# Designing a minibinder against a gammaproteobacterial iron-sulfur cluster assembly protein

Target sequence: MQRFADLAPAAVPQIWSLLSQIPDPEIPVLTITDLGMVRSVTPQGEGWAIGFTPTYSGCPATDHLMGAIRDTLTAHGYAPVQITIQLDPAWTT

Starting minibinder: QRYYKKYKGYVIIDVRVLSERALLKLLSWLEEKFGIRIVLRDRGREAEVYQKTAKREIELKRRKRDGAYYVRFEVREFPQ

In silico complex, binder last:
């Protein structure tokens, strides 16, 4: 019988793989990981913390993507999920 | 800071992608969406855009920075 804290680090690559399958609703040929929107995947308590950067504050797709992340991870047994929104500094100069 | 921005017949699409594979998918998507052909030259440092009409000014700039690829794609449509 192993504790969550002992098993959670081994799950991180699978969680990244699942997130890499979520398409961007604006440019669906690209995934949210292709676009660098997923900043981090870390165990938190007995669940998971996902660092997420939308393209801008107030983006309508943000709620959709947060739901998609939650639904995808939960469907694979990775729950509960806490998503932290991080606004990236300008990528342009 | 949207993937694209539309303002009175003016669209700016600013996209960051983390791989060359993702870059090529983005360029192919742009070709289809705007009915254009994009050709990369100088090992990807330069991009040329070919279109059938002069009703639009289209400019594409690409750079690689800190392991990511940045694309700015601008389209300005002129009234007819």
């Amino acid at each position: 019988m192993q504790r969550f804290a002992d098993l959670a680090p081994a799950a991180v690559p699978q969680i990244w793989s699942l997130l890499s399958q979520i398409p961007d609703p604006e440019i669906p040929v690209l995934t949210i990981t292709d676009l660098g929107m997923v900043r981090s995947v870390t165990p938190q308590g007995e669940g998971w913390a996902i660092g997420f950067t939308p393209t801008y504050s107030g983006c309508p797709a943000t709620d959709h993507l947060m739901g998609a992340i939650r639904d995808t991870l939960t469907a694979h047994g990775y729950a509960p999920v806490q998503i932290t929104i991080q606004l990236d500094p300008a990528w342009t100069t | 800071q949207r993937y694209y921005k539309k303002y009175k017949g003016y669209v700016i699409i600013d996209v960051r992608v983390l791989s060359e594979r993702a870059l090529l998918k983005l360029l192919s998507w742009l070709e289809e969406k705007f009915g254009i052909r994009i050709v990369l030259r100088d090992r990807g440092r330069e991009a040329e855009v070919y279109q059938k009409t002069a009703k639009r000014e289209i400019e594409l700039k690409r750079r690689k920075r800190d392991g990511a690829y940045y694309v700015r794609f601008e389209v300005r449509e002129f009234p007819q």

All structures and outcomes described here are computational predictions of the binding interface, not measurements.

## Round 1

With R2Y, L18H, K25M and W29I, predicted affinity decreases sharply. The swaps remove the binder's Arg2, which pairs with target Glu26, and shrink its Trp29, which rests on target Ile27 and Val29. Either loss could matter, but the variant has no reliable docking arrangement to inspect.

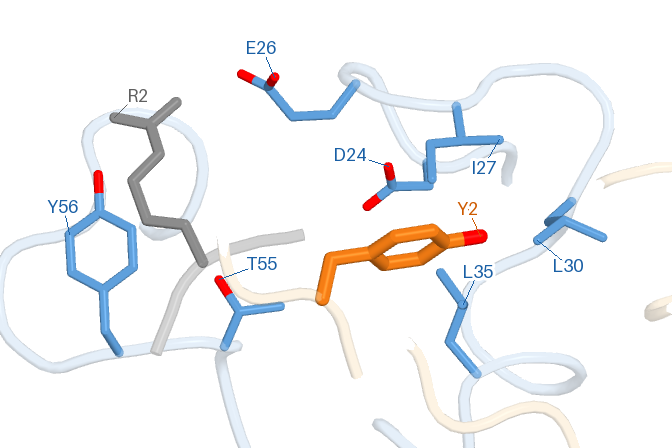
R2Y, overlaid on the earlier pose near target Asp24, Glu26 and Thr55, with the old side chain gray, the new one orange and target residues blue. Throughout, dashed lines are the polar contacts of just the one model drawn; some don't hold up in repeat predictions, and the text doesn't count them.

## Round 2

V15F, Y70I and V71W are computed to be highly unfavorable. All three positions lie near target Trp91, against which the binder's Tyr70 packs. Replacing two valines with aromatic rings may crowd this area, although the modelled complex is too uncertain to tell.

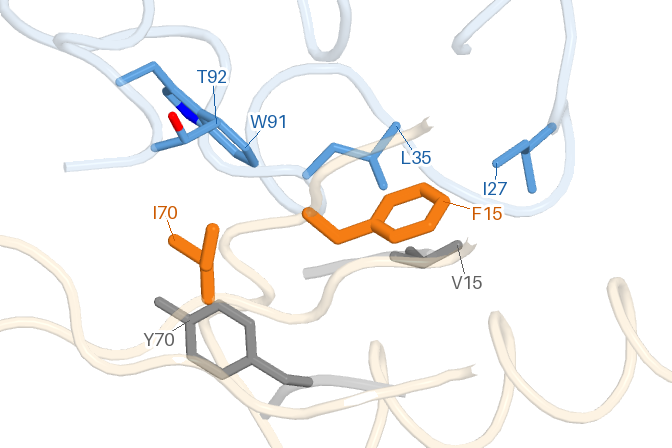
V15F and Y70I, with target Ile27, Leu35 and Trp91.

## Round 3

The variant with Y3G, R16A, L26I and Y70R comes out behind in the prediction. Binder Ala16 cannot reproduce arginine's salt bridge to target Asp88 or its hydrogen bond to the Gly36 backbone, and binder Arg70 leaves target Trp91. Gains at target Leu30 and Asp34 apparently fail to compensate.

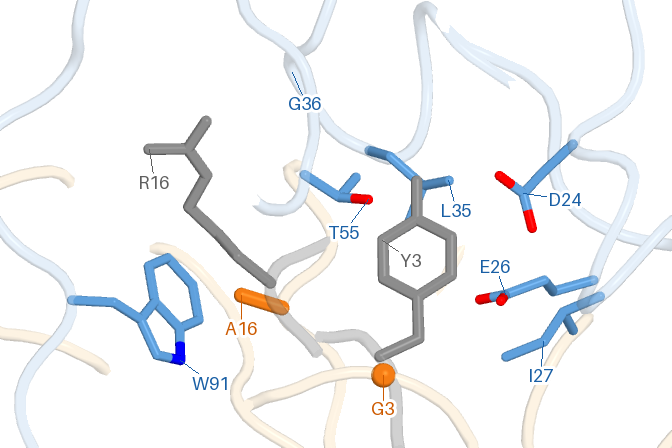
R16A and Y3G, with target Glu26, Leu35, Gly36 and Thr55.

## Round 4

K5R, K6E and R72Y increase predicted affinity, and this variant replaces the starting sequence as the working design. None of these strand positions holds a steady target contact before or after, so any effect is probably indirect. Elsewhere, the binder's Gln1 settles on target Trp91, its Val17 meets target Leu30, and its Lys25 forms a salt bridge with target Asp34, while its Leu26 loses target Ile27.

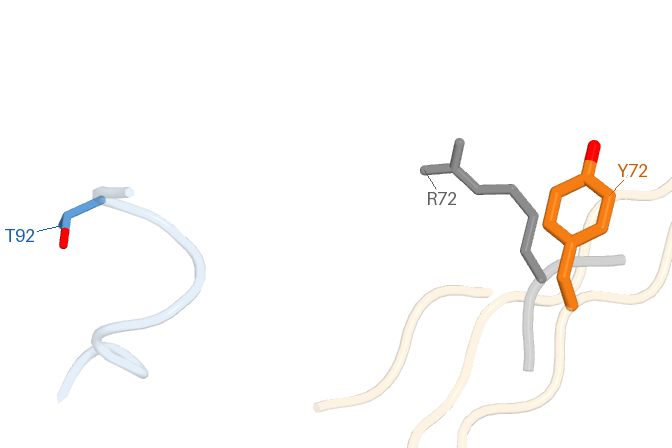
R72Y, with target Thr92.

## Round 5

R2Y, K25L and L26M are predicted to be deleterious. In the working design, Arg2 forms salt bridges with target Asp24 and Glu26; tyrosine hydrogen-bonds to both but offers no charge. Binder Leu25 likewise gives up lysine's salt bridge to target Asp34 and its hydrogen bond to the Val29 backbone. Lost charge pairing is a plausible cause.

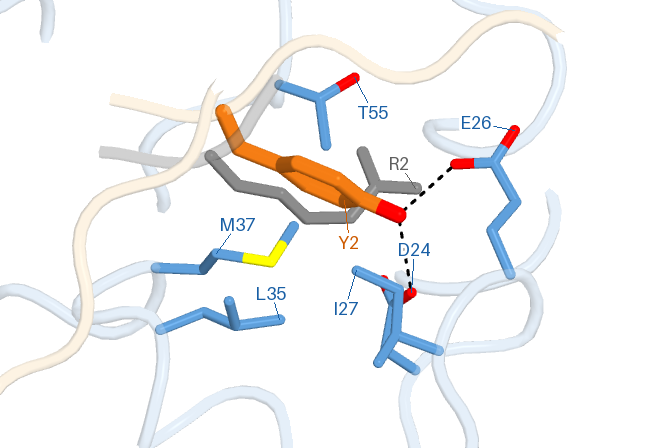
R2Y, with target Asp24, Glu26, Ile27 and Thr55.

## Round 6

Combining R2Y, R21V and A22P is predicted to be very harmful. Binder Tyr2 again trades salt bridges for hydrogen bonds. Binder Pro22 still touches target Asp34, but proline lacks a backbone NH and may disturb the helix. Consistent with this, the binder's nearby Lys25 loses its salt bridge.

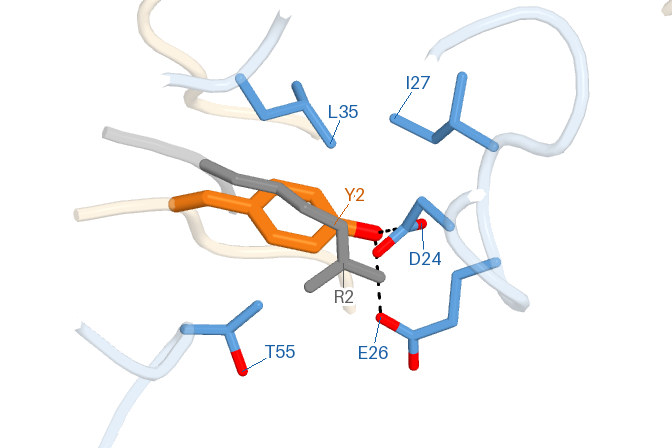
R2Y, with target Asp24, Glu26 and Thr55.

## Round 7

Q1E, Y4T, V15A and A22L leave the design far behind in the prediction. No dependable complex emerges. Possible liabilities include adding negative charge near an acidic surface, removing the binder ring that lies on target Glu26, and enlarging the alanine that faces target Asp34.

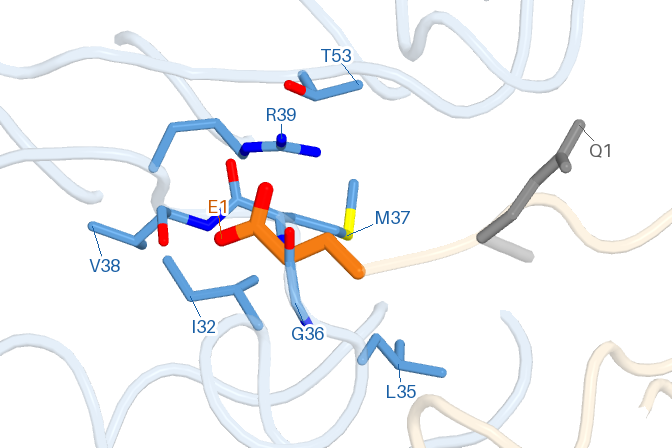
Q1E, overlaid on the earlier pose with target Leu35, Gly36 and Arg39.

## Round 8

Predicted affinity falls steeply with Q1L, R2K, Y4R and A22F. Binder positions 1, 4 and 22, which touch target Trp91, Glu26 and Asp34 respectively, all change character, while position 2 stays positive. The placement is again uncertain, and no single swap can be blamed.

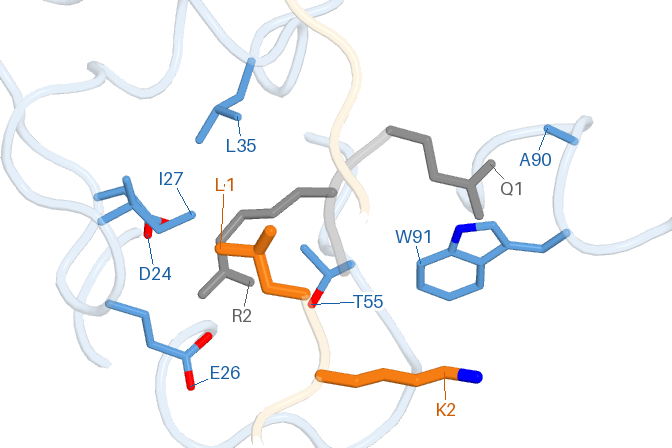
Q1L and R2K, overlaid on the earlier pose with target Asp24, Glu26 and Trp91.

## Round 9

L18H, R21I and K25Q are computed to be strongly unfavorable. In the binder's loop, His18 keeps the backbone hydrogen bond to target Asp34 but loses leucine's packing on target Gly36. Neutral Gln25 only grazes the target residues that lysine engaged, and binder Val17 leaves target Leu30. This side of the interface appears to loosen.

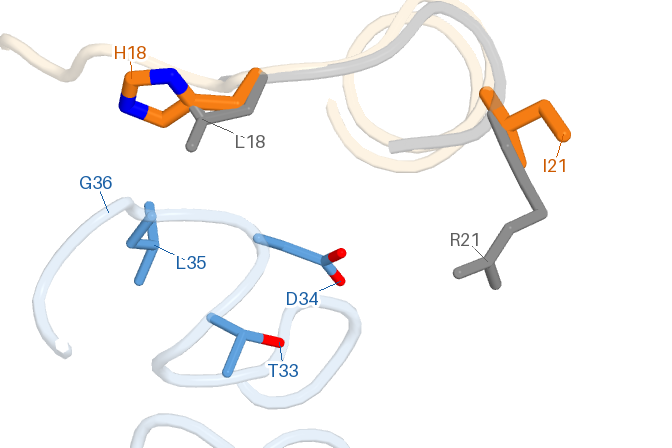
L18H and R21I, with target Asp34, Leu35 and Gly36.

## Round 10

R2K, R16M, L26F and R56Y are predicted to be beneficial, and all four join the working design. Binder Lys2 preserves both salt bridges and also packs on target Ile27. Binder Met16 removes a positive charge that sat close to target Arg39, probably relieving repulsion. The larger Phe26 on the binder's helix covers both Ile27 and Leu30, a good match for these hydrophobic target residues.

Binder Tyr56 makes no lasting contact. Elsewhere, the binder's Gln1 gains a backbone hydrogen bond with target Leu35, and its Arg63 reaches target Thr93. The benefit cannot be assigned to one swap.

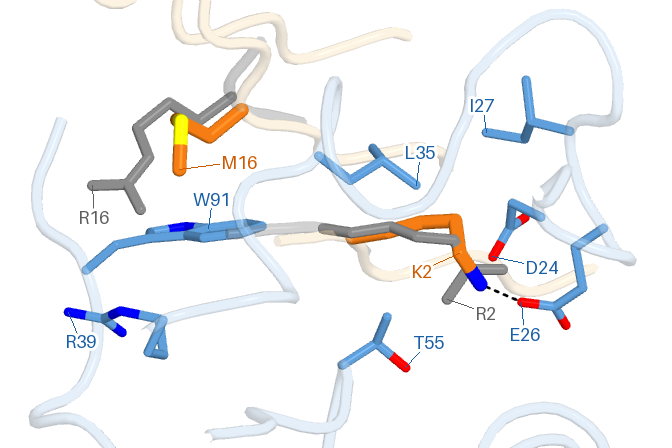
R2K and R16M, with target Asp24, Glu26, Ile27 and Arg39.

## Round 11

Q1P, K2R and V15R cause a large decrease in predicted affinity. The binder shifts: its Pro1 lacks glutamine's hydrogen bonds to target Leu35 and Asp88, its Arg2 lies on target Trp91 instead of the acidic pair, and its Leu18 leaves target Asp34 and Gly36. A new hydrogen bond from binder Arg15 to target Thr92 seems a poor exchange.

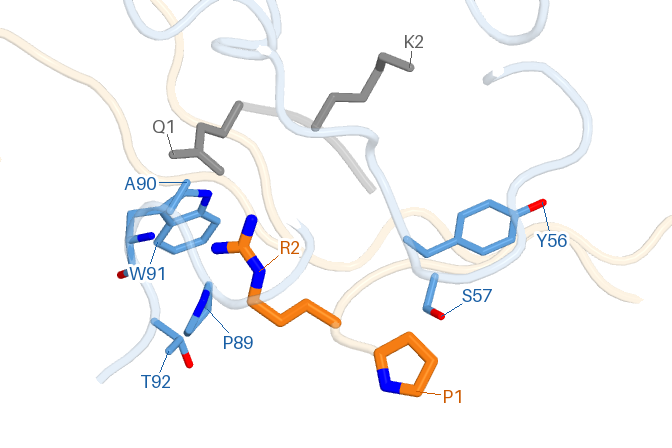
K2R and Q1P, with the old binder overlaid on the new pose near target Tyr56 and Trp91.

## Round 12

The prediction puts K25R, G44L and E77R behind the working design. Binder Arg25 retains lysine's bonds to target Val29 and Asp34, and the other two positions stay off the interface. The contacts do not explain the decline.

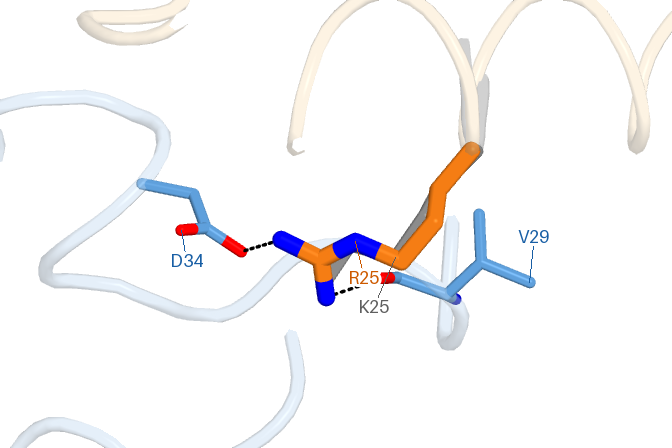
K25R, with target Val29 and Asp34.

## Round 13

Q1Y, K2A, L18V and K25H are predicted to be harmful. Binder Tyr1 and Val18 keep their backbone hydrogen bonds, but Ala2 and His25 forfeit the salt bridges to target Asp24, Glu26 and Asp34. Alanine is short and histidine is usually uncharged, so neither seems suited to these carboxylates.

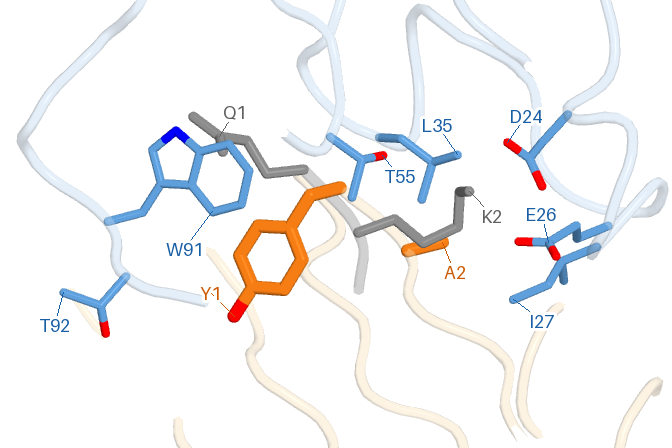
K2A and Q1Y, with target Asp24, Glu26, Leu35 and Trp91.

## Round 14

K2R, K25R, G44L and Y70F are predicted to be neutral, so the working design stands. Both arginines maintain the lysines' salt bridges, and binder Phe70 adds packing on target Trp91 without a net gain. Since K25R and G44L are tolerated here, suspicion for round 12 falls on E77R, though it is never tested alone.

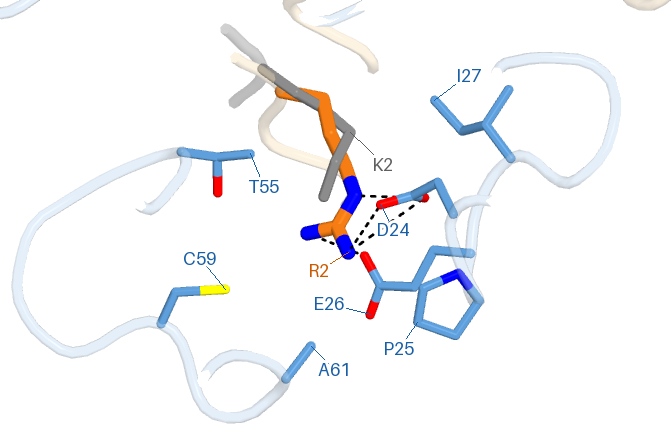
K2R, with target Asp24, Glu26 and Thr55.

## Round 15

With Y7E, D14H and K25R, predicted affinity is essentially unchanged, and the swaps are not kept. Binder Arg25 again bonds to target Val29 and Asp34, while Glu7 stays clear of the target. Binder His14 touches target Trp91 more lightly than aspartate does, suggesting that this contact has some latitude.

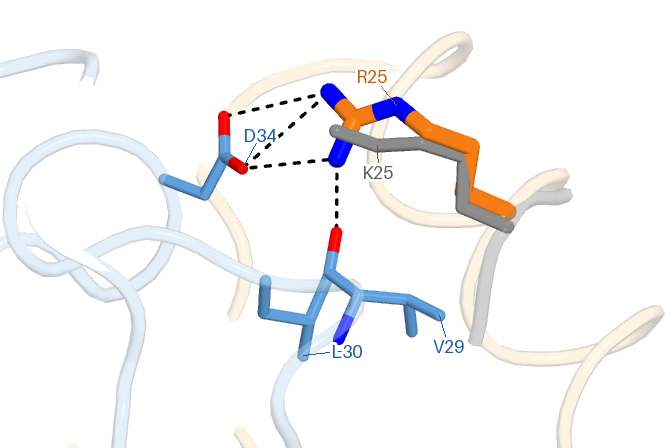
K25R, with target Val29, Leu30 and Asp34.

## Round 16

V15A, A22V and K25R are computed to be unfavorable. This time binder Arg25 only packs on target Val29, without its salt bridge or hydrogen bond, and binder Val17 loses target Leu30. Branched Val22, bulkier than alanine against target Asp34, may nudge the helix out of position.

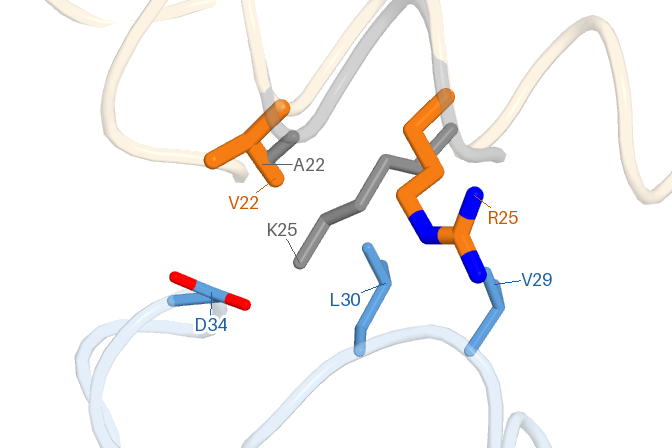
K25R and A22V, with target Val29, Leu30 and Asp34.

## Round 17

Predicted affinity decreases with K2F, D14F, R65K and Y70S. The binder moves, placing its Phe2 by target Asp88 and Trp91 and its Phe14 on target Ile27. The new packing apparently cannot replace the salt bridges from binder position 2 or the backbone bond between its Gln1 and target Leu35.

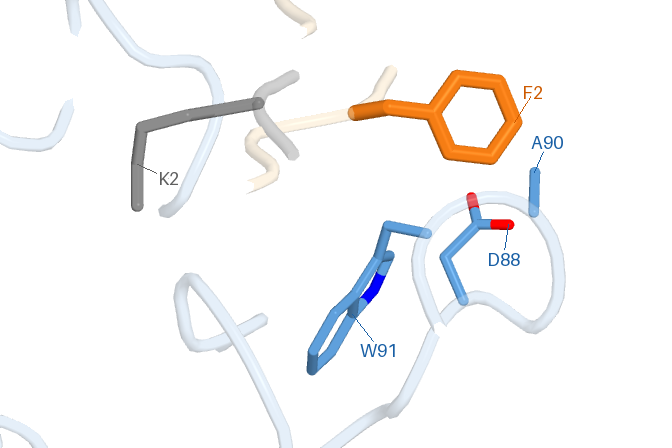
K2F, with the old binder overlaid on the new pose near target Asp88 and Trp91.

## Round 18

K2R, I12V and E32R are predicted to be harmless, but bring no gain and are not adopted. Binder Arg2 holds target Asp24 and Glu26, again suggesting that either basic residue can serve. Binder Val12 makes no steady contact, Arg32 just brushes target Val29, and Arg63 stops packing on target Thr93.

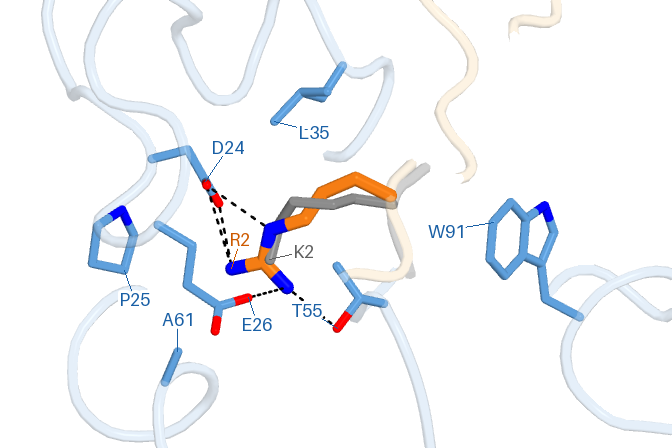
K2R, with target Asp24, Glu26 and Thr55.

## The final design

The best design is that of round 10, carrying R2K, K5R, K6E, R16M, L26F, R56Y and R72Y. It comes out ahead of the start in the prediction, with a confidently modelled interface.

Final sequence: QKYYREYKGYVIIDVMVLSERALLKFLSWLEEKFGIRIVLRDRGREAEVYQKTAKYEIELKRRKRDGAYYVYFEVREFPQ

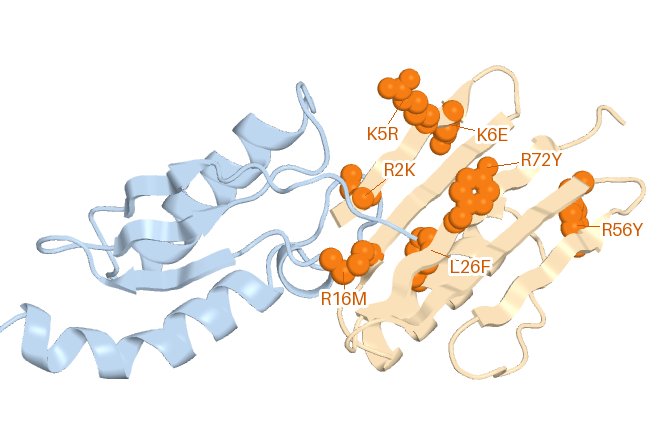
The final complex, with the target pale blue, the binder pale orange and side chains that differ from the start as orange spheres.

## What the target wants

Because swaps always come in groups, each preference is an inference. The predictions favor lysine or arginine at binder position 2, facing target Asp24 and Glu26, and at position 25, reaching target Asp34 and the Val29 backbone. Between these charge pairs, they favor hydrophobic cover for the target's Ile27 to Leu30 stretch, supplied by binder Val17, Phe26 and Trp29.

The favored design also keeps Gln1 and Leu18, whose backbones bond to target Leu35 and Asp34, and Tyr4 against target Glu26. At position 16 it has uncharged methionine, avoiding a positive charge beside target Arg39.

The predictions argue against removing the charge at binder position 2 or 25, enlarging Ala22, or replacing Gln1, Val15 or Leu18: every variant that does so falls behind.